# Designing a nanobody against the toxin RelG

The target, RelG from Aminivibrio: MSPTYSVSIKKDAVKAIAAFDRTYQRRIAEVLRTLASDPRPRGCAPLKGIPDTWRVRVGDIRIVYEINDSVLLVHVVRIAHRRDVCRKL

The starting nanobody, 116 residues long: EVQLVESGGGLVQAGGSLGLSCSASGLDFLLLTMGWYRQAPGKQREFVARIDPAGDTDYADTVKGRFTISRDNAKNTVYLQMNSLKPEDTAVYYCSSLDLYGDRYWGQGTLVTVSS

Predicted structure:
Amino acid sequence: MSPTYSVSIKKDAVKAIAAFDRTYQRRIAEVLRTLASDPRPRGCAPLKGIPDTWRVRVGDIRIVYEINDSVLLVHVVRIAHRRDVCRKL
Amino acid sequence: EVQLVESGGGLVQAGGSLGLSCSASGLDFLLLTMGWYRQAPGKQREFVARIDPAGDTDYADTVKGRFTISRDNAKNTVYLQMNSLKPEDTAVYYCSSLDLYGDRYWGQGTLVTVSS
Repeated sequence: MSPTYSVSIKKDAVKAIAAFDRTYQRRIAEVLRTLASDPRPRGCAPLKGIPDTWRVRVGDIRIVYEINDSVLLVHVVRIAHRRDVCRKL
Repeated sequence: EVQLVESGGGLVQAGGSLGLSCSASGLDFLLLTMGWYRQAPGKQREFVARIDPAGDTDYADTVKGRFTISRDNAKNTVYLQMNSLKPEDTAVYYCSSLDLYGDRYWGQGTLVTVSS
């Protein structure tokens, strides 16, 4: 039996989601709900060089999130077009 | 769409505490701004508290320091902890959700009575 993770969303990620249309917002929400029960779903990948940080895709969108297994937390840190995710670091 | 069900209302003595909960059903809970409003007999419904998807909270001046809103995204549930209750807090308390499209939904309400 897999534990259920709590999902939290960084403020900048909330703003990013709000900029997408309703169809994409719903698709993003569904993926985030799935992360609560399976934080490492098929198609996820770790971010190279950044501990505890992962990414998944929704169409052309990348969702970047952190996993803390000890407190059962998934923290969504960035949502952007996959072209733009690394641009502003 | 979203359906909202409140629970936890009841009778409490002034100075006491009461916790309300609101269960939301729907695919979008993580993207909802959740809130509590209240309506006393003969008065307009008034804002009490809200919590956005990032966890940022806002409170009416009349409840600041006494009430705490929180959310449990794993349970699709929002809470209102009410401490130091006063008779003027007597009202029907309504759960509310606001989605990113600007659509607002309401629960059926739960009665809170604070006796002196």

The site is mostly helical, with a neighboring strand. In the starting design, the binder's CDR1 lies against a largely nonpolar surface formed by target V7, I17, A29 and L32. CDR2 meets target K11 and V14, while CDR3 reaches I17, A18, R22 and Q25. Residues are numbered sequentially along each chain, not by an antibody scheme.

All structures and outcomes here are computed predictions, and none comes from an experiment. Each design is made from the current lead, the best design so far, and compared with it.

## A54I

The A54I swap comes with a large predicted loss in binding. In CDR2, the binder's A54 rests against target K11, which also forms a salt bridge with binder D56. With isoleucine, no reliable pose emerges. The larger side chain may crowd the lysine.

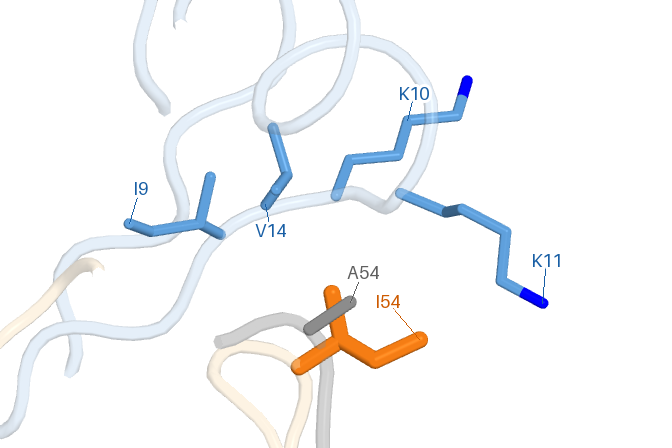
A54I near target I9, K10, K11 and V14, with the old side chain gray, the new one orange and target residues blue. Each close-up shows one of several predicted models, with close polar atoms joined by dashes; the text counts only contacts that most of the models share.

## L100I

With L100I, the modelled complex seems more loosely bound. The binder's L100, in CDR3, packs against target I17, A18 and Q25, whereas the variant cannot be placed with confidence. Isoleucine is just as large and nonpolar but branches nearer the backbone, so shape probably matters here.

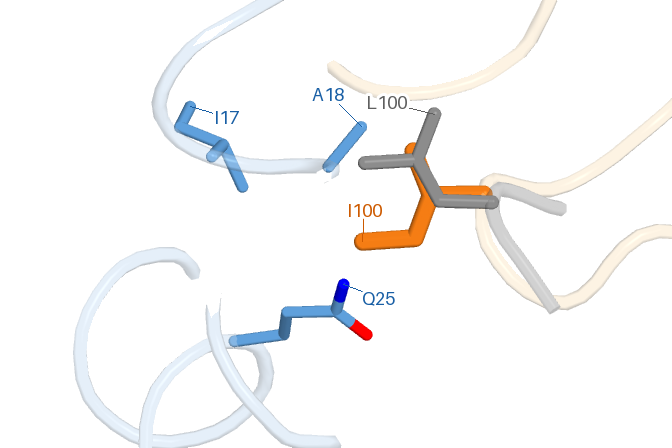
L100I beside target I17, A18 and Q25.

## L27R, L31V and Y101F

The L27R, L31V and Y101F variant is predicted to bind the target worse. In the lead, L27 only grazes target A29 and R33, but L31 packs against I17, Q25 and A29. Y101 lies against target R22 and Q25 and hydrogen-bonds to the R22 backbone. The swaps add a charge, shorten a nonpolar side chain and remove a hydroxyl. The pose is uncertain, and their effects cannot be separated.

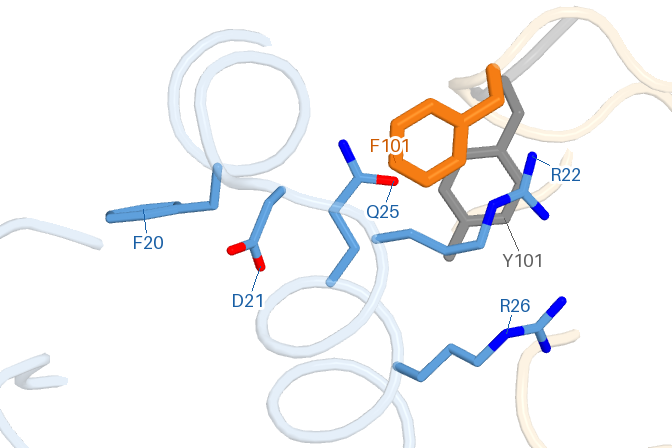
Y101F near target D21, R22, Q25 and R26.

## L27A

With L27A, predicted binding holds about steady. Leucine at this CDR1 position only brushes target A29 and R33, and alanine makes no lasting contact, suggesting that the position contributes little. The starting design remains the current lead.

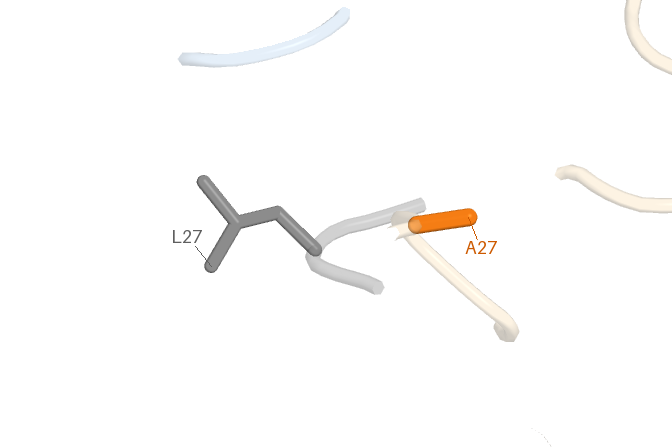
L27A, with the old binder overlaid on the new pose and no target residue close enough to draw.

## L31H

The computed consequence of L31H is a large loss in binding. The binder's L31 sits against target I17, Q25 and A29, and histidine leaves no dependable pose. A flat, polar ring is probably a poor substitute for leucine on this mostly nonpolar patch.

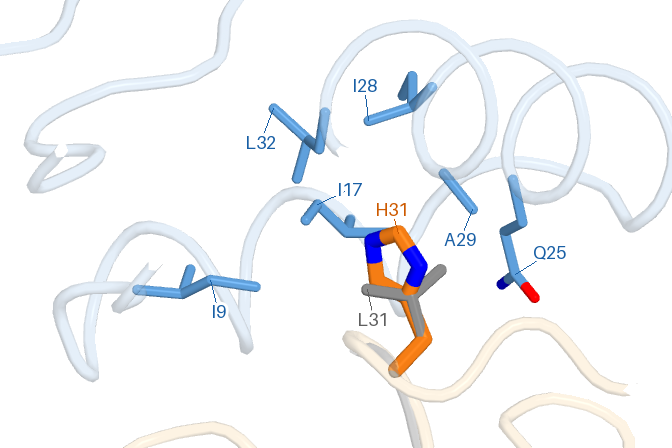
L31H overlaid on the earlier design's pose, near target I17, Q25, A29 and L32.

## L27Y, D28Y and L30Y

With L27Y, D28Y and L30Y, the predicted complex seems far more loosely bound. Binder L27 and D28 skim the target helix around A29, while L30 packs against target V7 and L32. The variant has no well-defined pose. So many rings may overfill CDR1, although no single swap can be blamed.

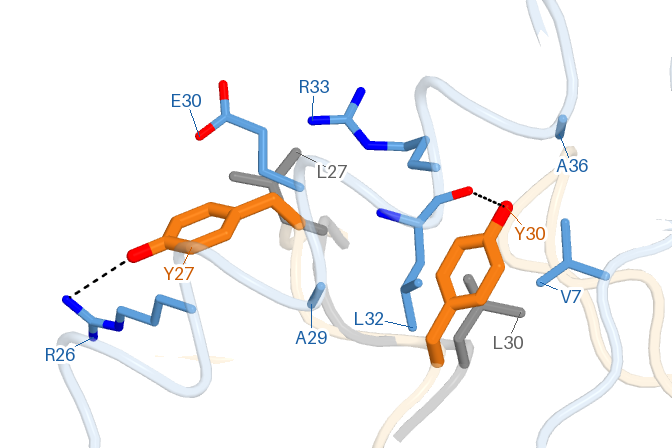
L30Y and L27Y near target V7, A29, L32 and R33.

## L30Q

The L30Q variant is expected to bind much worse. It replaces the leucine lying against target V7 and L32, and its placement is unreliable. Glutamine's amide needs hydrogen-bond partners, which those hydrocarbon side chains cannot supply, so burying it is probably costly.

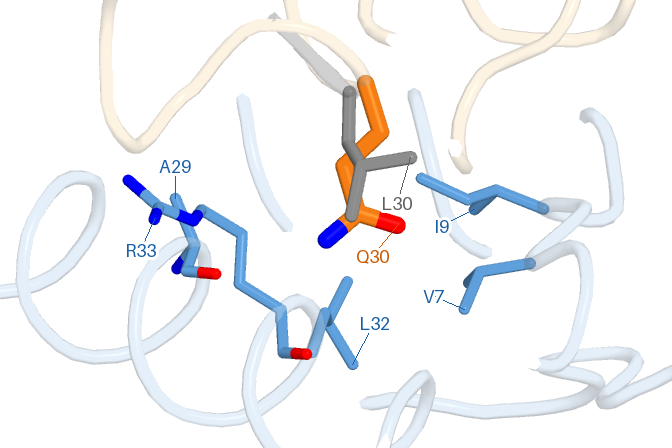
L30Q overlaid on the earlier design's pose, near target V7, I9, A29 and L32.

## A54D

With A54D, predicted binding weakens sharply. An acid next to target K11 might seem a natural partner, but alanine's packing gives way to an uncertain pose. Together with A54I, this suggests that the position has little room for a larger side chain, charged or not.

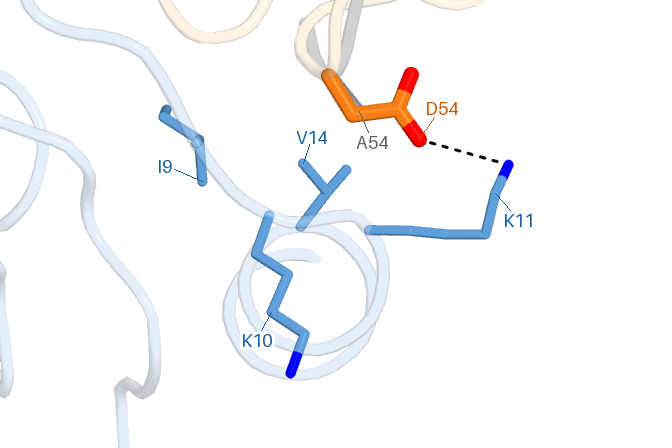
A54D near target I9, K10, K11 and V14.

## L100E

L100E brings a large loss in computed binding. Glutamate puts a charge where leucine covers target I17, A18 and Q25, none of which can neutralize it, and no convincing pose is found. With the L100I result, this suggests a need for both nonpolar character and leucine's shape.

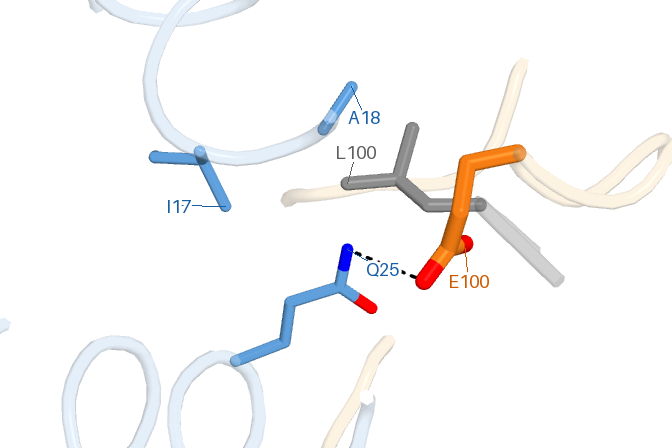
L100E beside target I17, A18 and Q25.

## Y101H

With Y101H, the modelled complex seems more tightly bound. Histidine keeps tyrosine's packing against target R22 and Q25 and its hydrogen bond to the R22 backbone. It adds contact with D21 and a hydrogen bond to Q25. The smaller ring may bring its polar atoms into better positions. This design becomes the current lead.

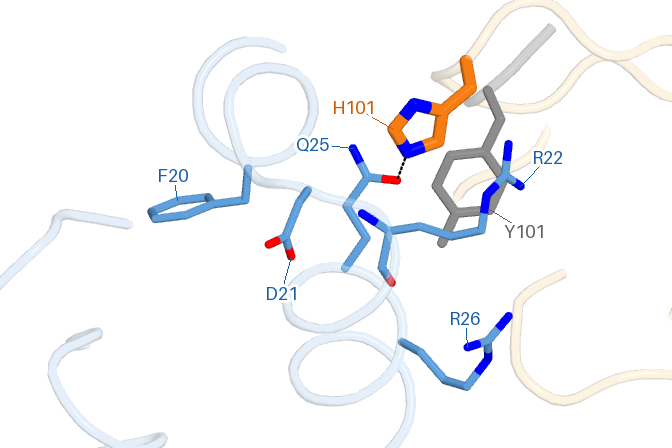
Y101H near target F20, D21, R22 and Q25.

## H101K

The H101K variant is predicted to bind the target better. Lysine still packs against target D21 and R22, but trades histidine's hydrogen bonds for bonds to the backbone of A18 and F20. Here a target helix ends in a loop, and such ends often expose carbonyl oxygens that suit lysine's amino group. K101 is carried forward.

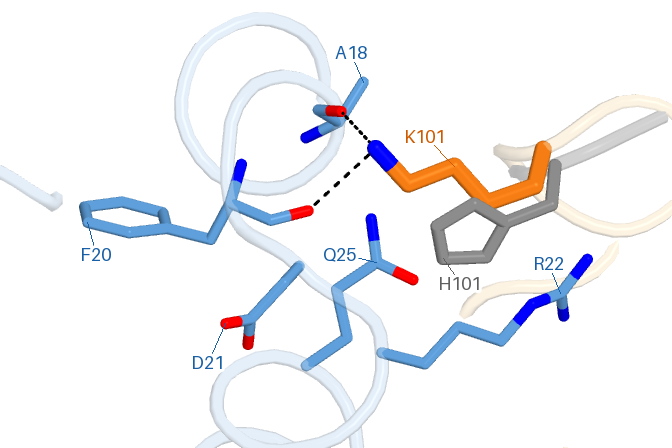
H101K near target A18, F20, D21 and R22.

## L27Q, D99Y and K101R

With L27Q, D99Y and K101R, predicted binding falls steeply. Binder D99 loses its salt bridge to target R22, and the tyrosine only grazes Q25 and R26. R101 makes no stable contact, giving up lysine's backbone bonds. Q27 loses a marginal touch on target R33. The CDR3 swaps are the likelier causes, though this design isolates neither.

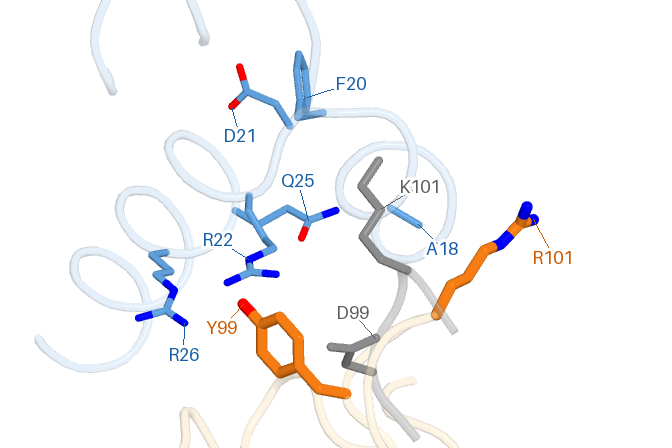
K101R and D99Y near target A18, F20, R22, Q25 and R26.

## L30I, L32V and T57I

Together, L30I, L32V and T57I yield a predicted gain in binding. The binder's I30 keeps leucine's contacts with target V7 and L32 and adds I9 and A29, spanning strand and helix. Binder positions 32 and 57 make no steady target contact before or after. Broader packing by I30 is a plausible explanation, but the other swaps could act indirectly. All three enter the current lead.

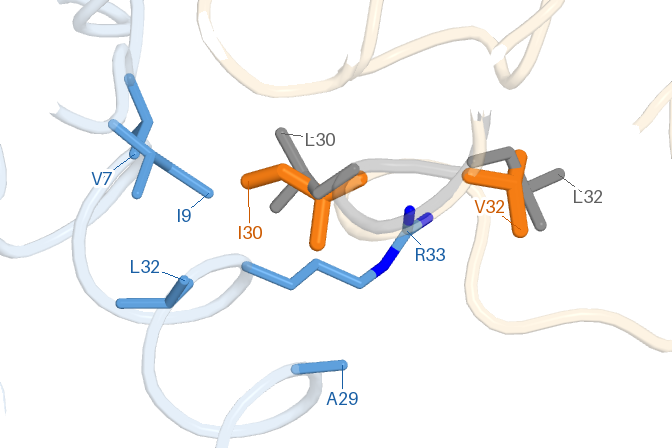
L30I and L32V near target V7, I9, A29 and L32.

## K101R

With K101R alone, the modelled complex seems far more loosely bound. Arginine keeps the positive charge but loses the hydrogen bonds to the backbone of target A18 and F20, and only brushes R22 and Q25. Its broad, flat end apparently cannot sit where lysine's compact tip does.

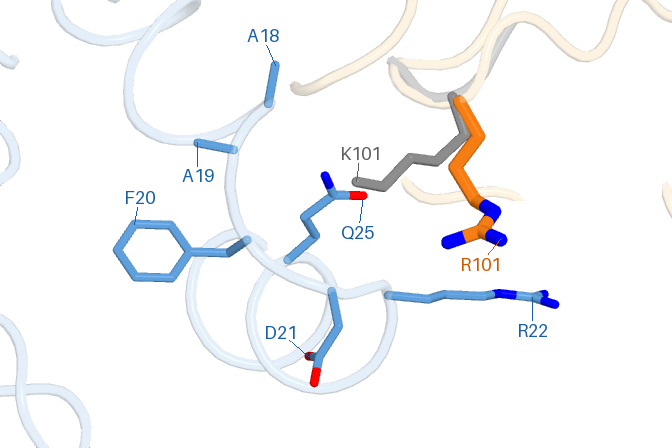
K101R near target A18, F20, R22 and Q25.

## K101W

The K101W variant is expected to bind much worse. Tryptophan packs against target D21, R22 and Q25 and hydrogen-bonds to Q25, much as histidine does, but makes no backbone hydrogen bond. The added packing does not seem to make up for lysine's bonds to A18 and F20.

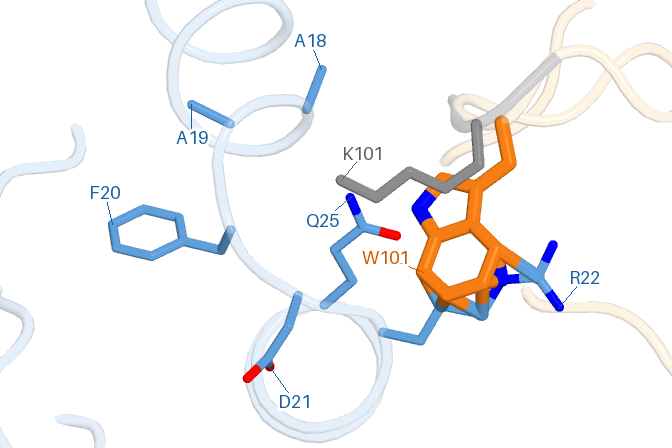
K101W near target A18, F20, D21, R22 and Q25.

## L31I, D99Y and L100I

With L31I, D99Y and L100I, predicted binding weakens greatly. Binder I31 retains contact with target I17, Q25 and A29, while I100 keeps I17 and A18 but loses Q25. Y99 packs against target R22 in place of the salt bridge, and binder K101 no longer packs on that residue. The result agrees with the earlier L100I design, but each swap's share is unknown.

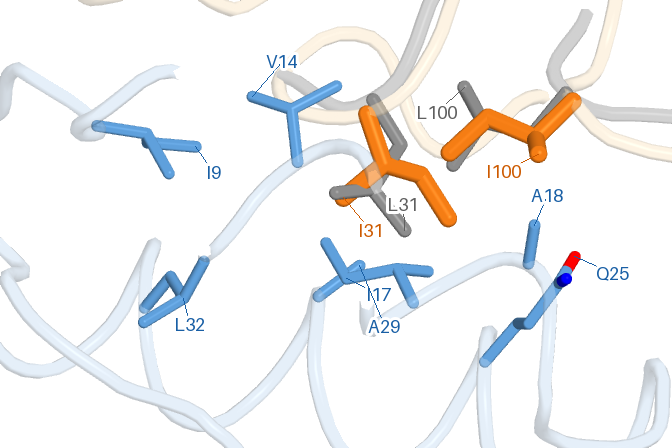
L31I and L100I near target I17, A18, Q25 and A29.

## L31Y

L31Y produces a large loss in computed binding. Leucine's fit against target I17, Q25 and A29 gives way to an unreliable pose. Tyrosine offers plenty of nonpolar surface, but its long, rigid side chain is probably the wrong shape for this space.

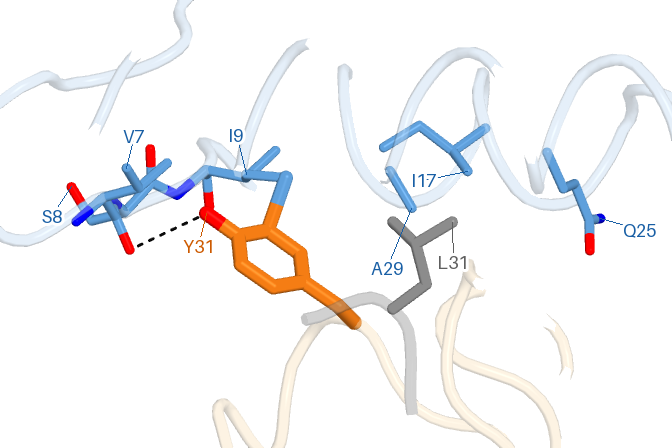
L31Y near target I9, I17, Q25 and A29.

## D28E, L98E and K101G

With D28E, L98E and K101G, the predicted complex seems more loosely bound. Binder E28 keeps aspartate's packing against target R26 and A29 and gains a salt bridge to R33. Position 98 has no steady contact either way. G101 gives up the bonds to the target backbone and the packing on R22. That loss may outweigh the new bridge, although no swap is tested alone.

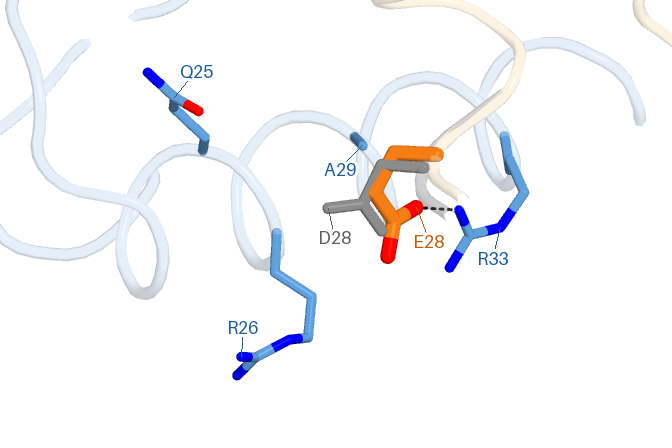
D28E near target Q25, R26, A29 and R33.

## L31N

The L31N variant is predicted to bind far worse and cannot be placed reliably. Asparagine resembles leucine in outline, but sets a polar amide where leucine meets target I17, Q25 and A29. A similar outline appears insufficient without the nonpolar surface.

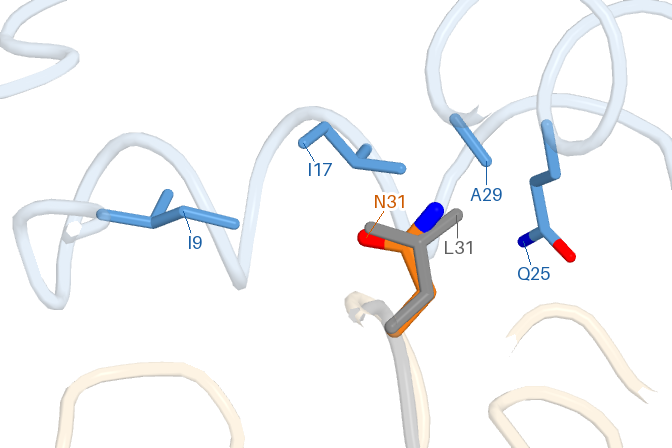
L31N overlaid on the earlier design's pose, near target I9, I17, Q25 and A29.

## The final design

The best design carries L30I, L32V, T57I and Y101K. It is predicted to bind far better than the starting nanobody, and its interface is modelled with confidence.

Its sequence: EVQLVESGGGLVQAGGSLGLSCSASGLDFILVTMGWYRQAPGKQREFVARIDPAGDIDYADTVKGRFTISRDNAKNTVYLQMNSLKPEDTAVYYCSSLDLKGDRYWGQGTLVTVSS

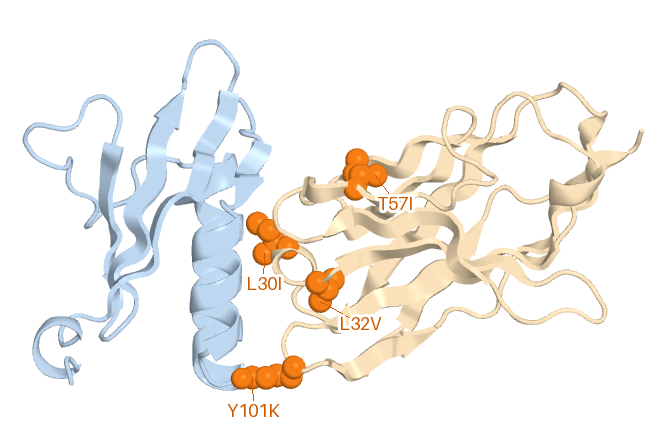
The final complex, with the target pale blue, the binder pale orange and side chains that differ from the start shown as orange spheres.

## What RelG wants from a binder

The predictions favor a nonpolar core of closely fitted aliphatic side chains. The binder's I30 covers target V7, I9, A29 and L32, although its benefit is seen only alongside L32V and T57I. Binder L31 and L100 flank target I17 and Q25, and every design replacing either is predicted to bind worse. Polar side chains are disfavored at all three positions, as are rings at 31 and isoleucine at 100.

Around that core, the models favor acids facing the target's basic residues: binder D52 and D56 pair with K11, and D99 and D103 with R22. Of these, only D99 is varied, and never alone. Binder P53 covers target V14, and position 54 is best kept small, with alanine preferred over isoleucine or aspartate. Position 27 appears to need no large side chain.

At binder position 101, the predictions favor lysine, which hydrogen-bonds to the backbone of target A18 and F20. Arginine and tryptophan are swaps to avoid, since neither a matching charge nor a larger surface reproduces those bonds.